Substitutions in a minibinder against an RNA 2',3'-cyclic phosphodiesterase

The target, an RNA 2',3'-cyclic phosphodiesterase from Eubacteriales, had this sequence: MRLFIAVQLSSPVKDTLCQAIESLKKRSLQGNFTRRENLHLTLAFLGETARLAAAKRVLDELKLPPPFSLTISGLGRFRREGGDIWWAGAEPNDALSDLATQLMARLERTGFPVEKRPFKPHLTLGRQVVLQGRPEELPPVKMEVDRISLMKSERLAGTLTYTEVYAKVFLPSD

The starting design was a 66-residue minibinder: VIELDLDPEFERLINALEKRYKEVQKRYAETKSEKDEKFLDFMDDFYDHGPGGSFPYAHLKKYEEQ

The two are predicted to dock like this:
């Protein structure tokens, strides 16, 4: 099964990102845009693996922060021949960066391949996008991050589908 | 708008895979090949997770060799 670890998004954040996607669609000759249900913030892509129990153990062993605020802000793109990759960013956030750093260290110790490049949060909005003109600005939107999710990626009836198969909930610091 | 370049080694790997992706997208509608479907799923996962640095090079290199 294909596995990844992510922060899932609140409904208000998804609503804002969907409005940005609709704006991009209207201004584009073509593109393949992310479905609302698939919007997320990836922390680590694990790939094809049979090691579900090991991935769950990595999450169980994380030193979890209390819930924290994250601001989704900014549009970006990677230019590609035949259409660009568009994404939303996030404001710098120490709690998120520290969590991602700890996660990579634990994944590596558990024998999963890990990304060596610096963590840069991005939320993919579309690929193969040929935009005409300028996109509208993405209004900043905040959410509470209160869980980390182990996600399964599979194609069901021709549709790329992401399902949460395990999660750890962050506890308030009382 | 923030415009970023992919890391040069990462970009080289992806350029070859994107050419294959377009070819496989075109033929998959007729063939329904399991091998081609797995490749499309991998590329779709890359686009959704990958260019910003949450997608280890080892996964890309594995598919380049296949």
């Amino acid at each position: 099964m294909r596995l990844f670890i992510a922060v899932q998004l609140s409904s208000p954040v998804k609503d804002t990102l969907c409005q940005a996607i609709e704006s991009l669609k209207k201004r584009s000759l073509q593109g393949n845009f992310t479905r609302r249900e698939n919007l997320h913030l990836t922390l680590a892509f694990l790939g094809e693996t049979a090691r579900l129990a090991a991935a769950k153990r990595v999450l169980d062993e994380l030193k979890l922060p209390p819930p924290f605020s994250l601001t989704i802000s900014g549009l970006g793109r990677f230019r590609r021949e035949g259409g660009d990759i568009w994404w939303a960013g996030a404001e710098p956030n120490d709690a998120l960066s520290d969590l991602a750093t700890q996660l990579m260290a634990r994944l590596e110790r558990t024998g999963f391949p890990v990304e060596k490049r610096p963590f840069k949060p991005h939320l993919t909005l579309g690929r193969q996008v040929v935009l005409q003109g300028r996109p509208e600005e993405l209004p900043p939107v905040k959410m509470e991050v209160d869980r980390i999710s182990l996600m399964k990626s599979e194609r069901l009836a021709g549709t790329l589908t992401y399902t949460e198969v395990y999660a750890k909930v962050f506890l308030p610091s009382d | 708008v923030i415009e970023l370049d992919l890391d040069p080694e990462f970009e080289r790997l992806i350029n070859a895979l994107e050419k294959r992706y377009k070819e496989v997208q075109k033929r998959y509608a007729e063939t329904k090949s399991e091998k081609d479907e797995k490749f499309l799923d991998f590329m779709d996962d890359f686009y959704d997770h990958g260019p910003g640095g949450s997608f280890p090079y080892a996964h890309l290199k594995k598919y380049e060799e296949q």

The site combined strands and loops rich in arginine (R2, R77, R80, R117, R127, R155) with hydrophobic patches around F45 and F78. The binder's N-terminal segment paired with the target strand at L75 and R77, while its second helix and the following loop lay near target H40, T42 and F45. All structures and effects were computed, not measured, each effect reflecting a prediction model's assessment of the interface.

D5M+E11L left the modelled interaction about as strong as in the starting design. Position 5, in the N-terminal segment, had only grazed target F78, and methionine found no steady partner. In the first helix, L11 exchanged a salt bridge with target R80 for packing against F78, possibly an even trade. The starting design was kept.

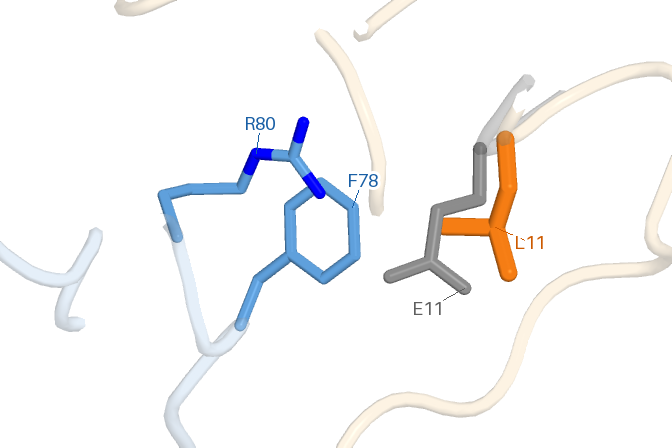
E11L beside target F78 and R80, with the old side chain in gray, the new one in orange and target residues in blue. Throughout, dashed lines are the polar contacts of just the one model drawn; the discussion ignores those that don't recur across predictions.

E3D+E11D made no appreciable difference to predicted binding. D3 kept the salt bridge to target R77 and added one to R79, while D11 still paired with R80. Both arginine sites apparently tolerated a shorter acid.

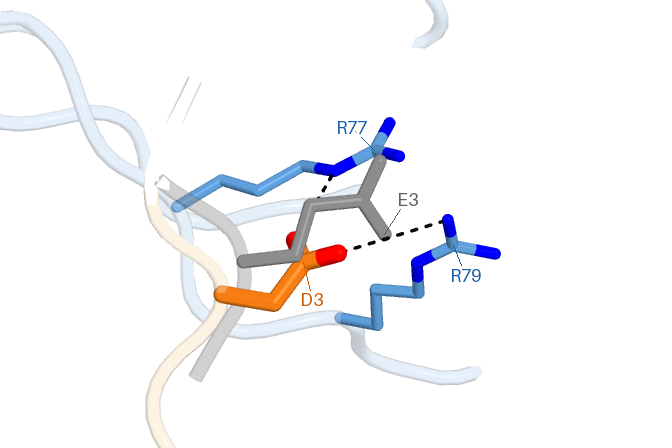
E3D with target R77 and R79.

L6R+H49E gave a poorer predicted binder. L6 had rested against target F78 and R80, where arginine made no lasting contact. At the end of the second helix, E49 retained target T42 and F45 but lost the histidine's contacts with F4 and H40. Either new charge could have been responsible.

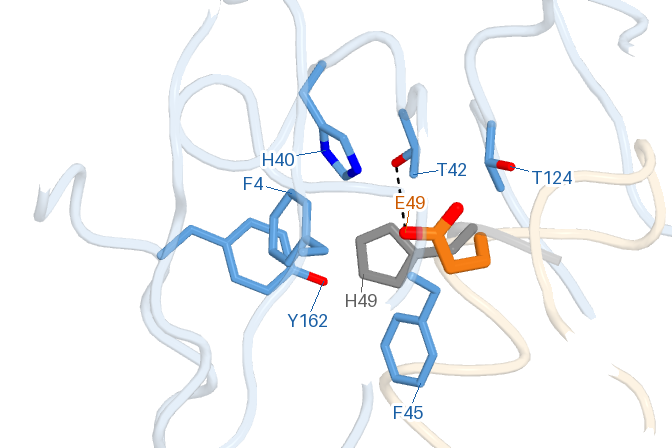
H49E among target F4, H40, T42, F45, T124 and Y162.

With I2L+Y47H, the modelled interaction was essentially unchanged. L2 preserved both the backbone pairing and the packing on target W87. In the second helix, H47 gave up the tyrosine's packing on target I85 and its backbone hydrogen bond to T124, but formed a hydrogen bond to R127 that may have compensated.

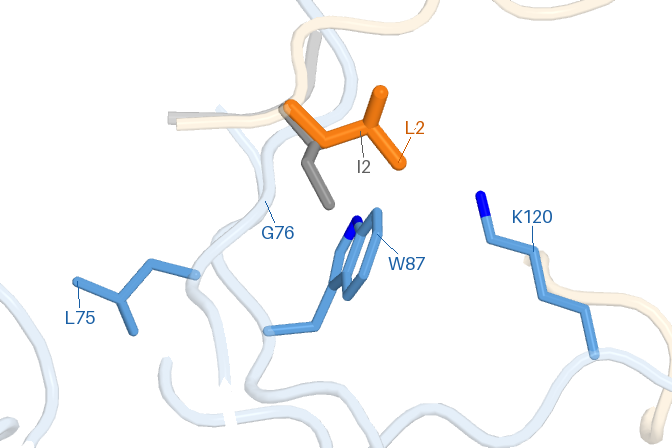
I2L near target L75, G76, W87 and K120.

Y57Q produced neither a better nor a poorer predicted binder. In the third helix, the tyrosine had lain against target R117, whereas glutamine only brushed E115. The aromatic contact therefore seemed dispensable.

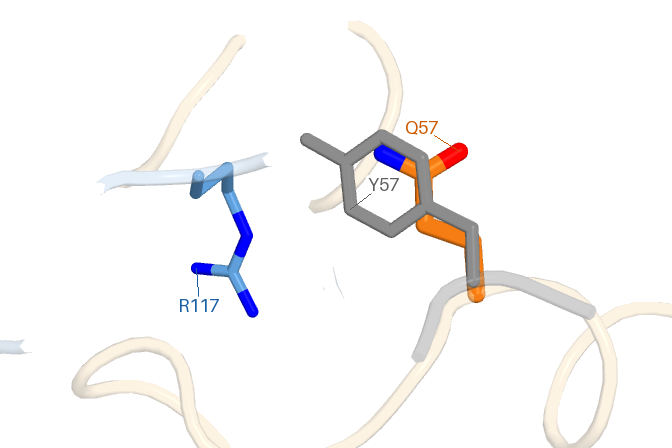
Y57Q with target R117.

E3W+S54L weakened the modelled interaction. W3 lost the salt bridge to target R77. In the loop after the second helix, L54 packed on target T42 and F119 but no longer made the serine's hydrogen bonds to the backbone of T42 and F45. Lost charge pairing and added bulk were both plausible causes.

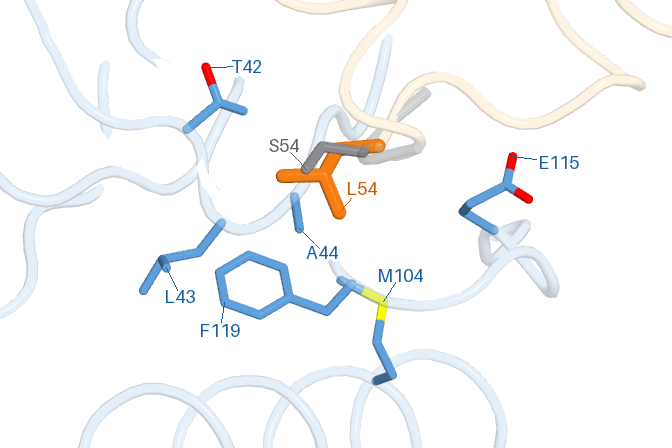
S54L among target T42, L43, A44, M104, E115 and F119.

The Y47F mutant was a poorer predicted binder. Phenylalanine stayed against target R127 but lost the contacts with I85 and T124. Histidine had lost these too without a net penalty, so the difference may have lain in polarity: phenylalanine offered no hydrogen-bonding side chain beside the arginine.

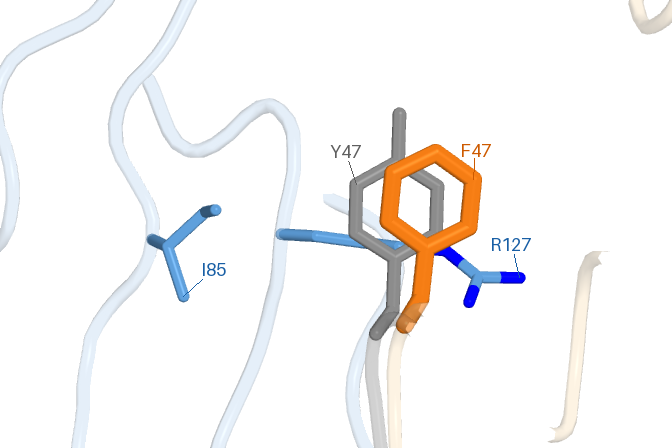
Y47F with target I85 and R127.

Y21R+S54G had little effect on predicted binding. Y21, in the first helix, had been at the fringe of target R127 and Q128, and arginine made no stable contact. G54 lost the interactions with target T42 but, unlike leucine, preserved the backbone pairing with F45, suggesting that a small residue sufficed.

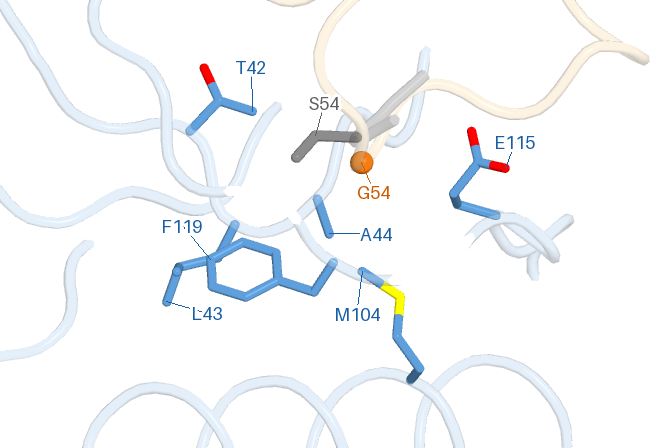
S54G among target T42, L43, A44, M104, E115 and F119.

H49N+A58V gave a better predicted binder. N49 kept the hydrogen bonds to target H40 and T42 and the packing on F4, T42 and F45, so a smaller neutral amide appeared to suit this partly aromatic pocket. In the third helix, V58 packed against target P113, which alanine had scarcely reached. Binder E37 also gained a salt bridge to target R155. Neither substitution could be credited alone, and both were carried forward in what became the best design so far.

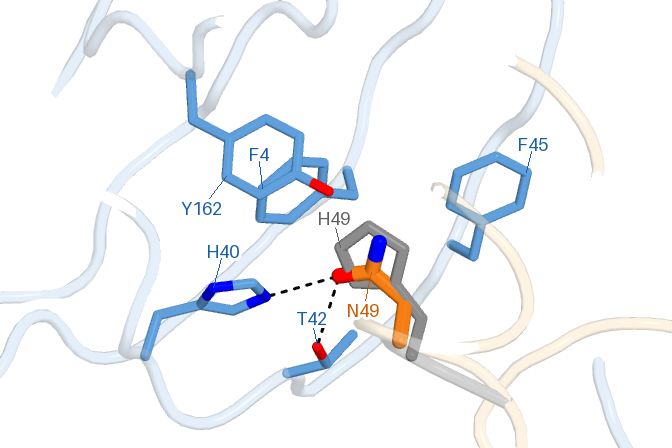
H49N among target F4, H40, T42, F45 and Y162.

Adding I2K to that design made the modelled interaction weaker. Lysine retained the backbone pairing and the packing on target W87, so its own contacts did not explain the result. Since leucine had been tolerated, a positive charge may have been unwelcome near the indole ring and the neighboring arginines.

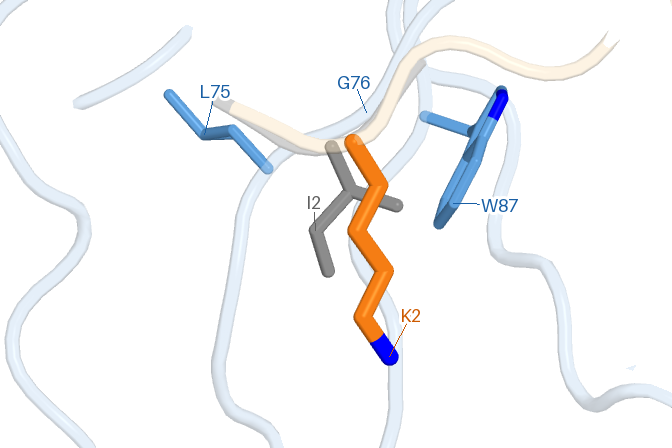
I2K near target L75, G76 and W87.

L6Q+E37T was a poorer predicted binder than the best design so far. Q6 still touched target F78 and hydrogen-bonded to R117, but left R80. In the second helix, the short, neutral T37 lost both the packing and the salt bridge that glutamate had made with target R155. The two effects could not be separated.

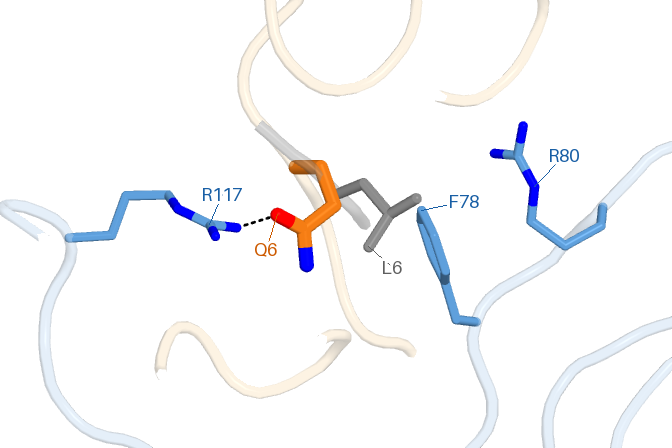
L6Q with target F78, R80 and R117.

With E3R, the modelled interaction grew weaker. The glutamate, by then paired with both target R77 and R79, gave way to an arginine with no persistent partner. Binder V1 also lost its packing, and I2 its backbone bond to target L75. Repulsion between like charges probably loosened the N-terminal segment.

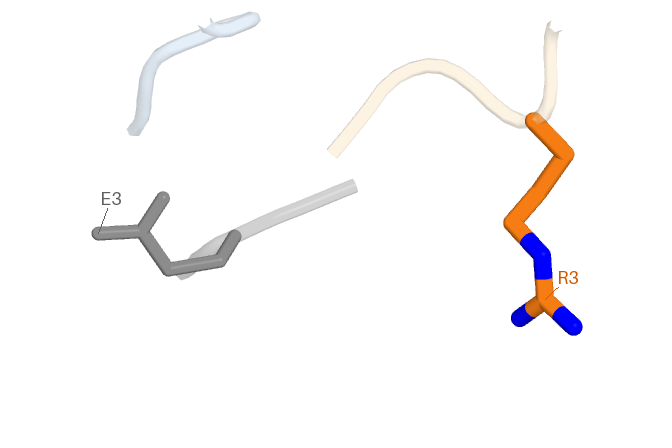
E3R, with the old binder laid onto the new pose and no target residue close enough to be drawn.

I14V left predicted binding about where it was. Both side chains at this first-helix position only skimmed target R80, so removing a methyl group presumably changed little.

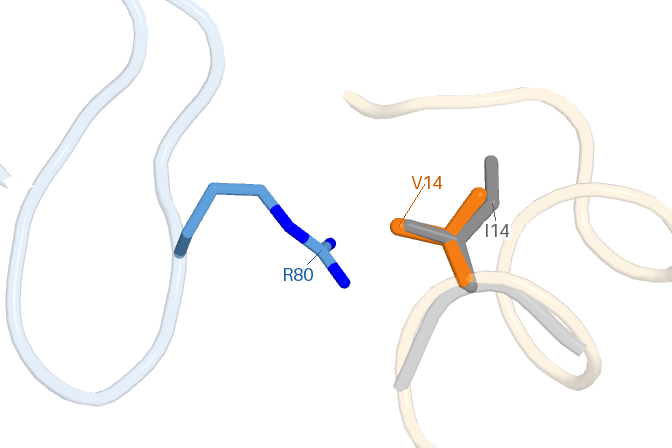
I14V beside target R80.

E3D, this time alone, neither strengthened nor weakened the modelled interaction appreciably. Aspartate held the salt bridge to target R77, though not the one to R79. Together with E3R, this suggested that charge mattered more than length.

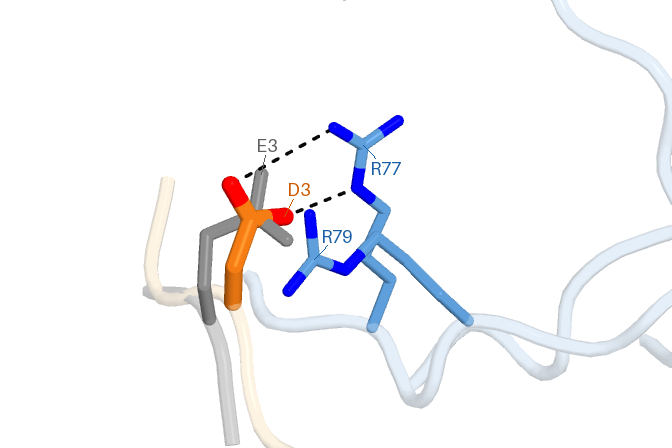
E3D alongside target R77 and R79.

E37M+Y47M yielded a far poorer predicted binder. M37 lost hold of target R155, and M47 kept only the packing on R127, without I85 or T124. The result agreed with earlier losses when these positions became neutral and nonpolar, respectively, although the share of each was unknown.

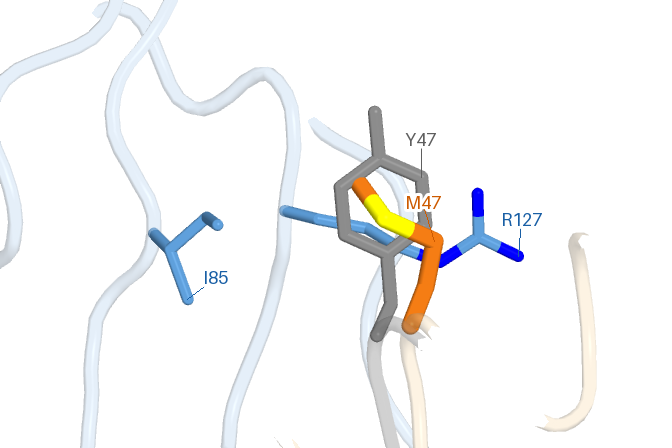
Y47M with target I85 and R127.

G53P strengthened the modelled interaction. In the loop after the second helix, glycine had only approached target E115 and R117, whereas the proline ring packed against R117, P118 and F119. Binder D48 and G50 gained backbone hydrogen bonds to target H40 and H122, respectively. Proline probably both filled space and stiffened the loop, and it joined N49 and V58 in the best design so far.

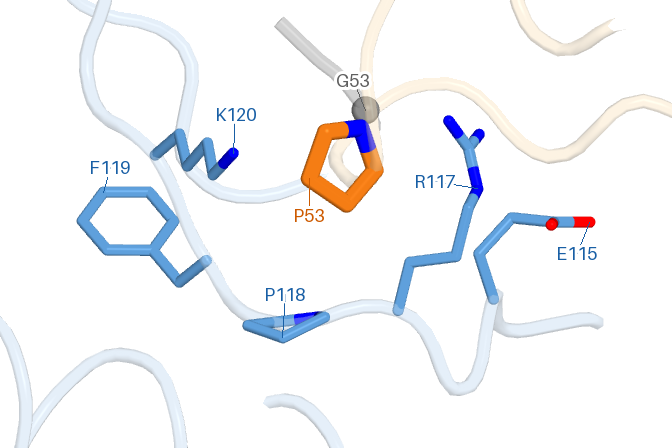
G53P near target E115, R117, P118, F119 and K120.

P51K made the modelled interaction much weaker. Earlier in the same loop, P51 had nestled against target F78 and I85; lysine lay instead against K120 and H122. The cost likely came from vacating a hydrophobic patch, placing like charges together or freeing the backbone.

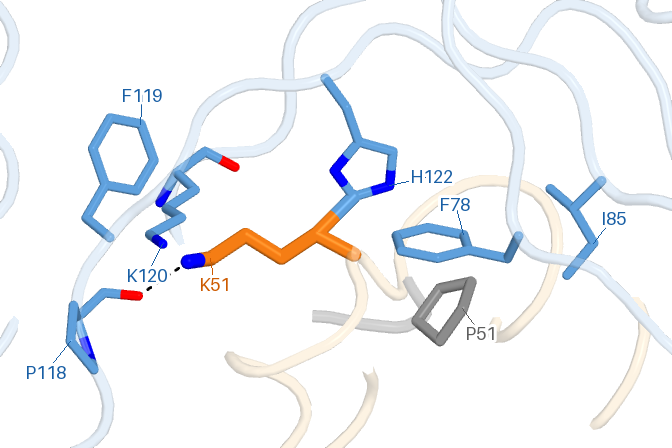
P51K among target F78, I85, P118, F119, K120 and H122.

I14V+D48Q was about as good a predicted binder as the best design so far, which was retained. V14 remained marginal to target R80. In the second helix, Q48 lost the salt bridge to target R127 and the hydrogen bond to Y162, but still packed on Y162 and bonded to T34 and H40. The negative charge thus appeared nonessential here.

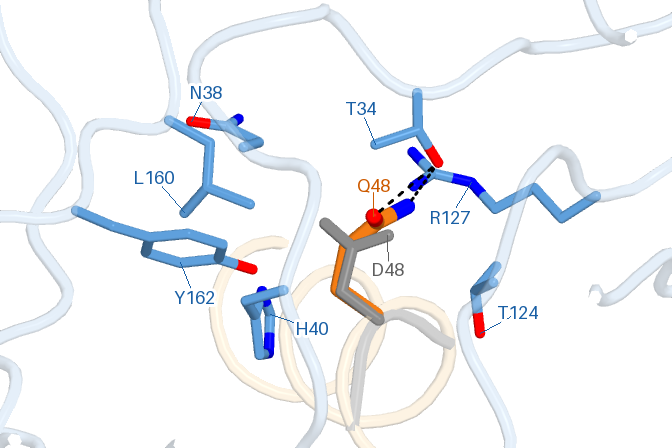
D48Q among target T34, N38, H40, T124, R127, L160 and Y162.

The best design overall carried H49N+G53P+A58V and was a far better predicted binder than the starting design, with a confidently modelled interface: VIELDLDPEFERLINALEKRYKEVQKRYAETKSEKDEKFLDFMDDFYDNGPGPSFPYVHLKKYEEQ

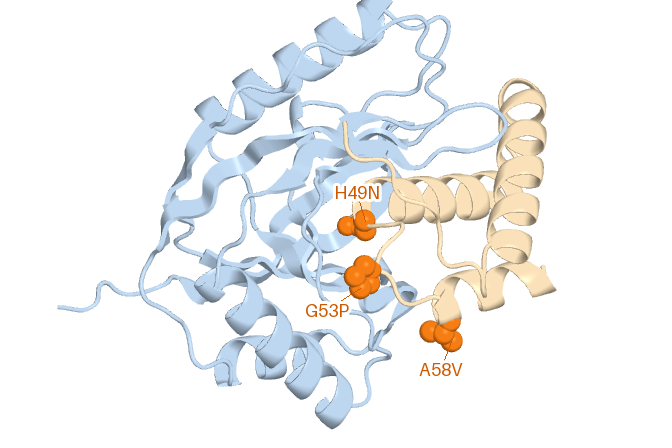
The whole final complex, with the target in pale blue, the binder in pale orange and the side chains that differ from the start as orange spheres.

For this target, the predictions favored a compact loop with proline at binder position 51, against target F78 and I85, and at 53, against R117, P118 and F119. They favored a neutral hydrogen-bonding residue at 49, facing target H40 and T42, together with valine at 58 against P113. Serine or glycine at 54 preserved the backbone pairing with target F45. The N-terminal segment was best served by an aliphatic residue at 2 against target W87 and an acid at 3 against R77, and position 47 by a polar aromatic ring beside R127.

Leucine at 6 and glutamate at 37 also appeared worth keeping, although they were only replaced in double mutants. Acids at 41, 44 and 45 met target R2, R127 and R155 but were never varied, while positions 5, 11, 14, 21, 48 and 57 tolerated the substitutions tried. The predictions disfavored positive charge at 2, 3 and 51, a nonpolar side chain at 47 and, less certainly, an acid at 49 or bulk at 54.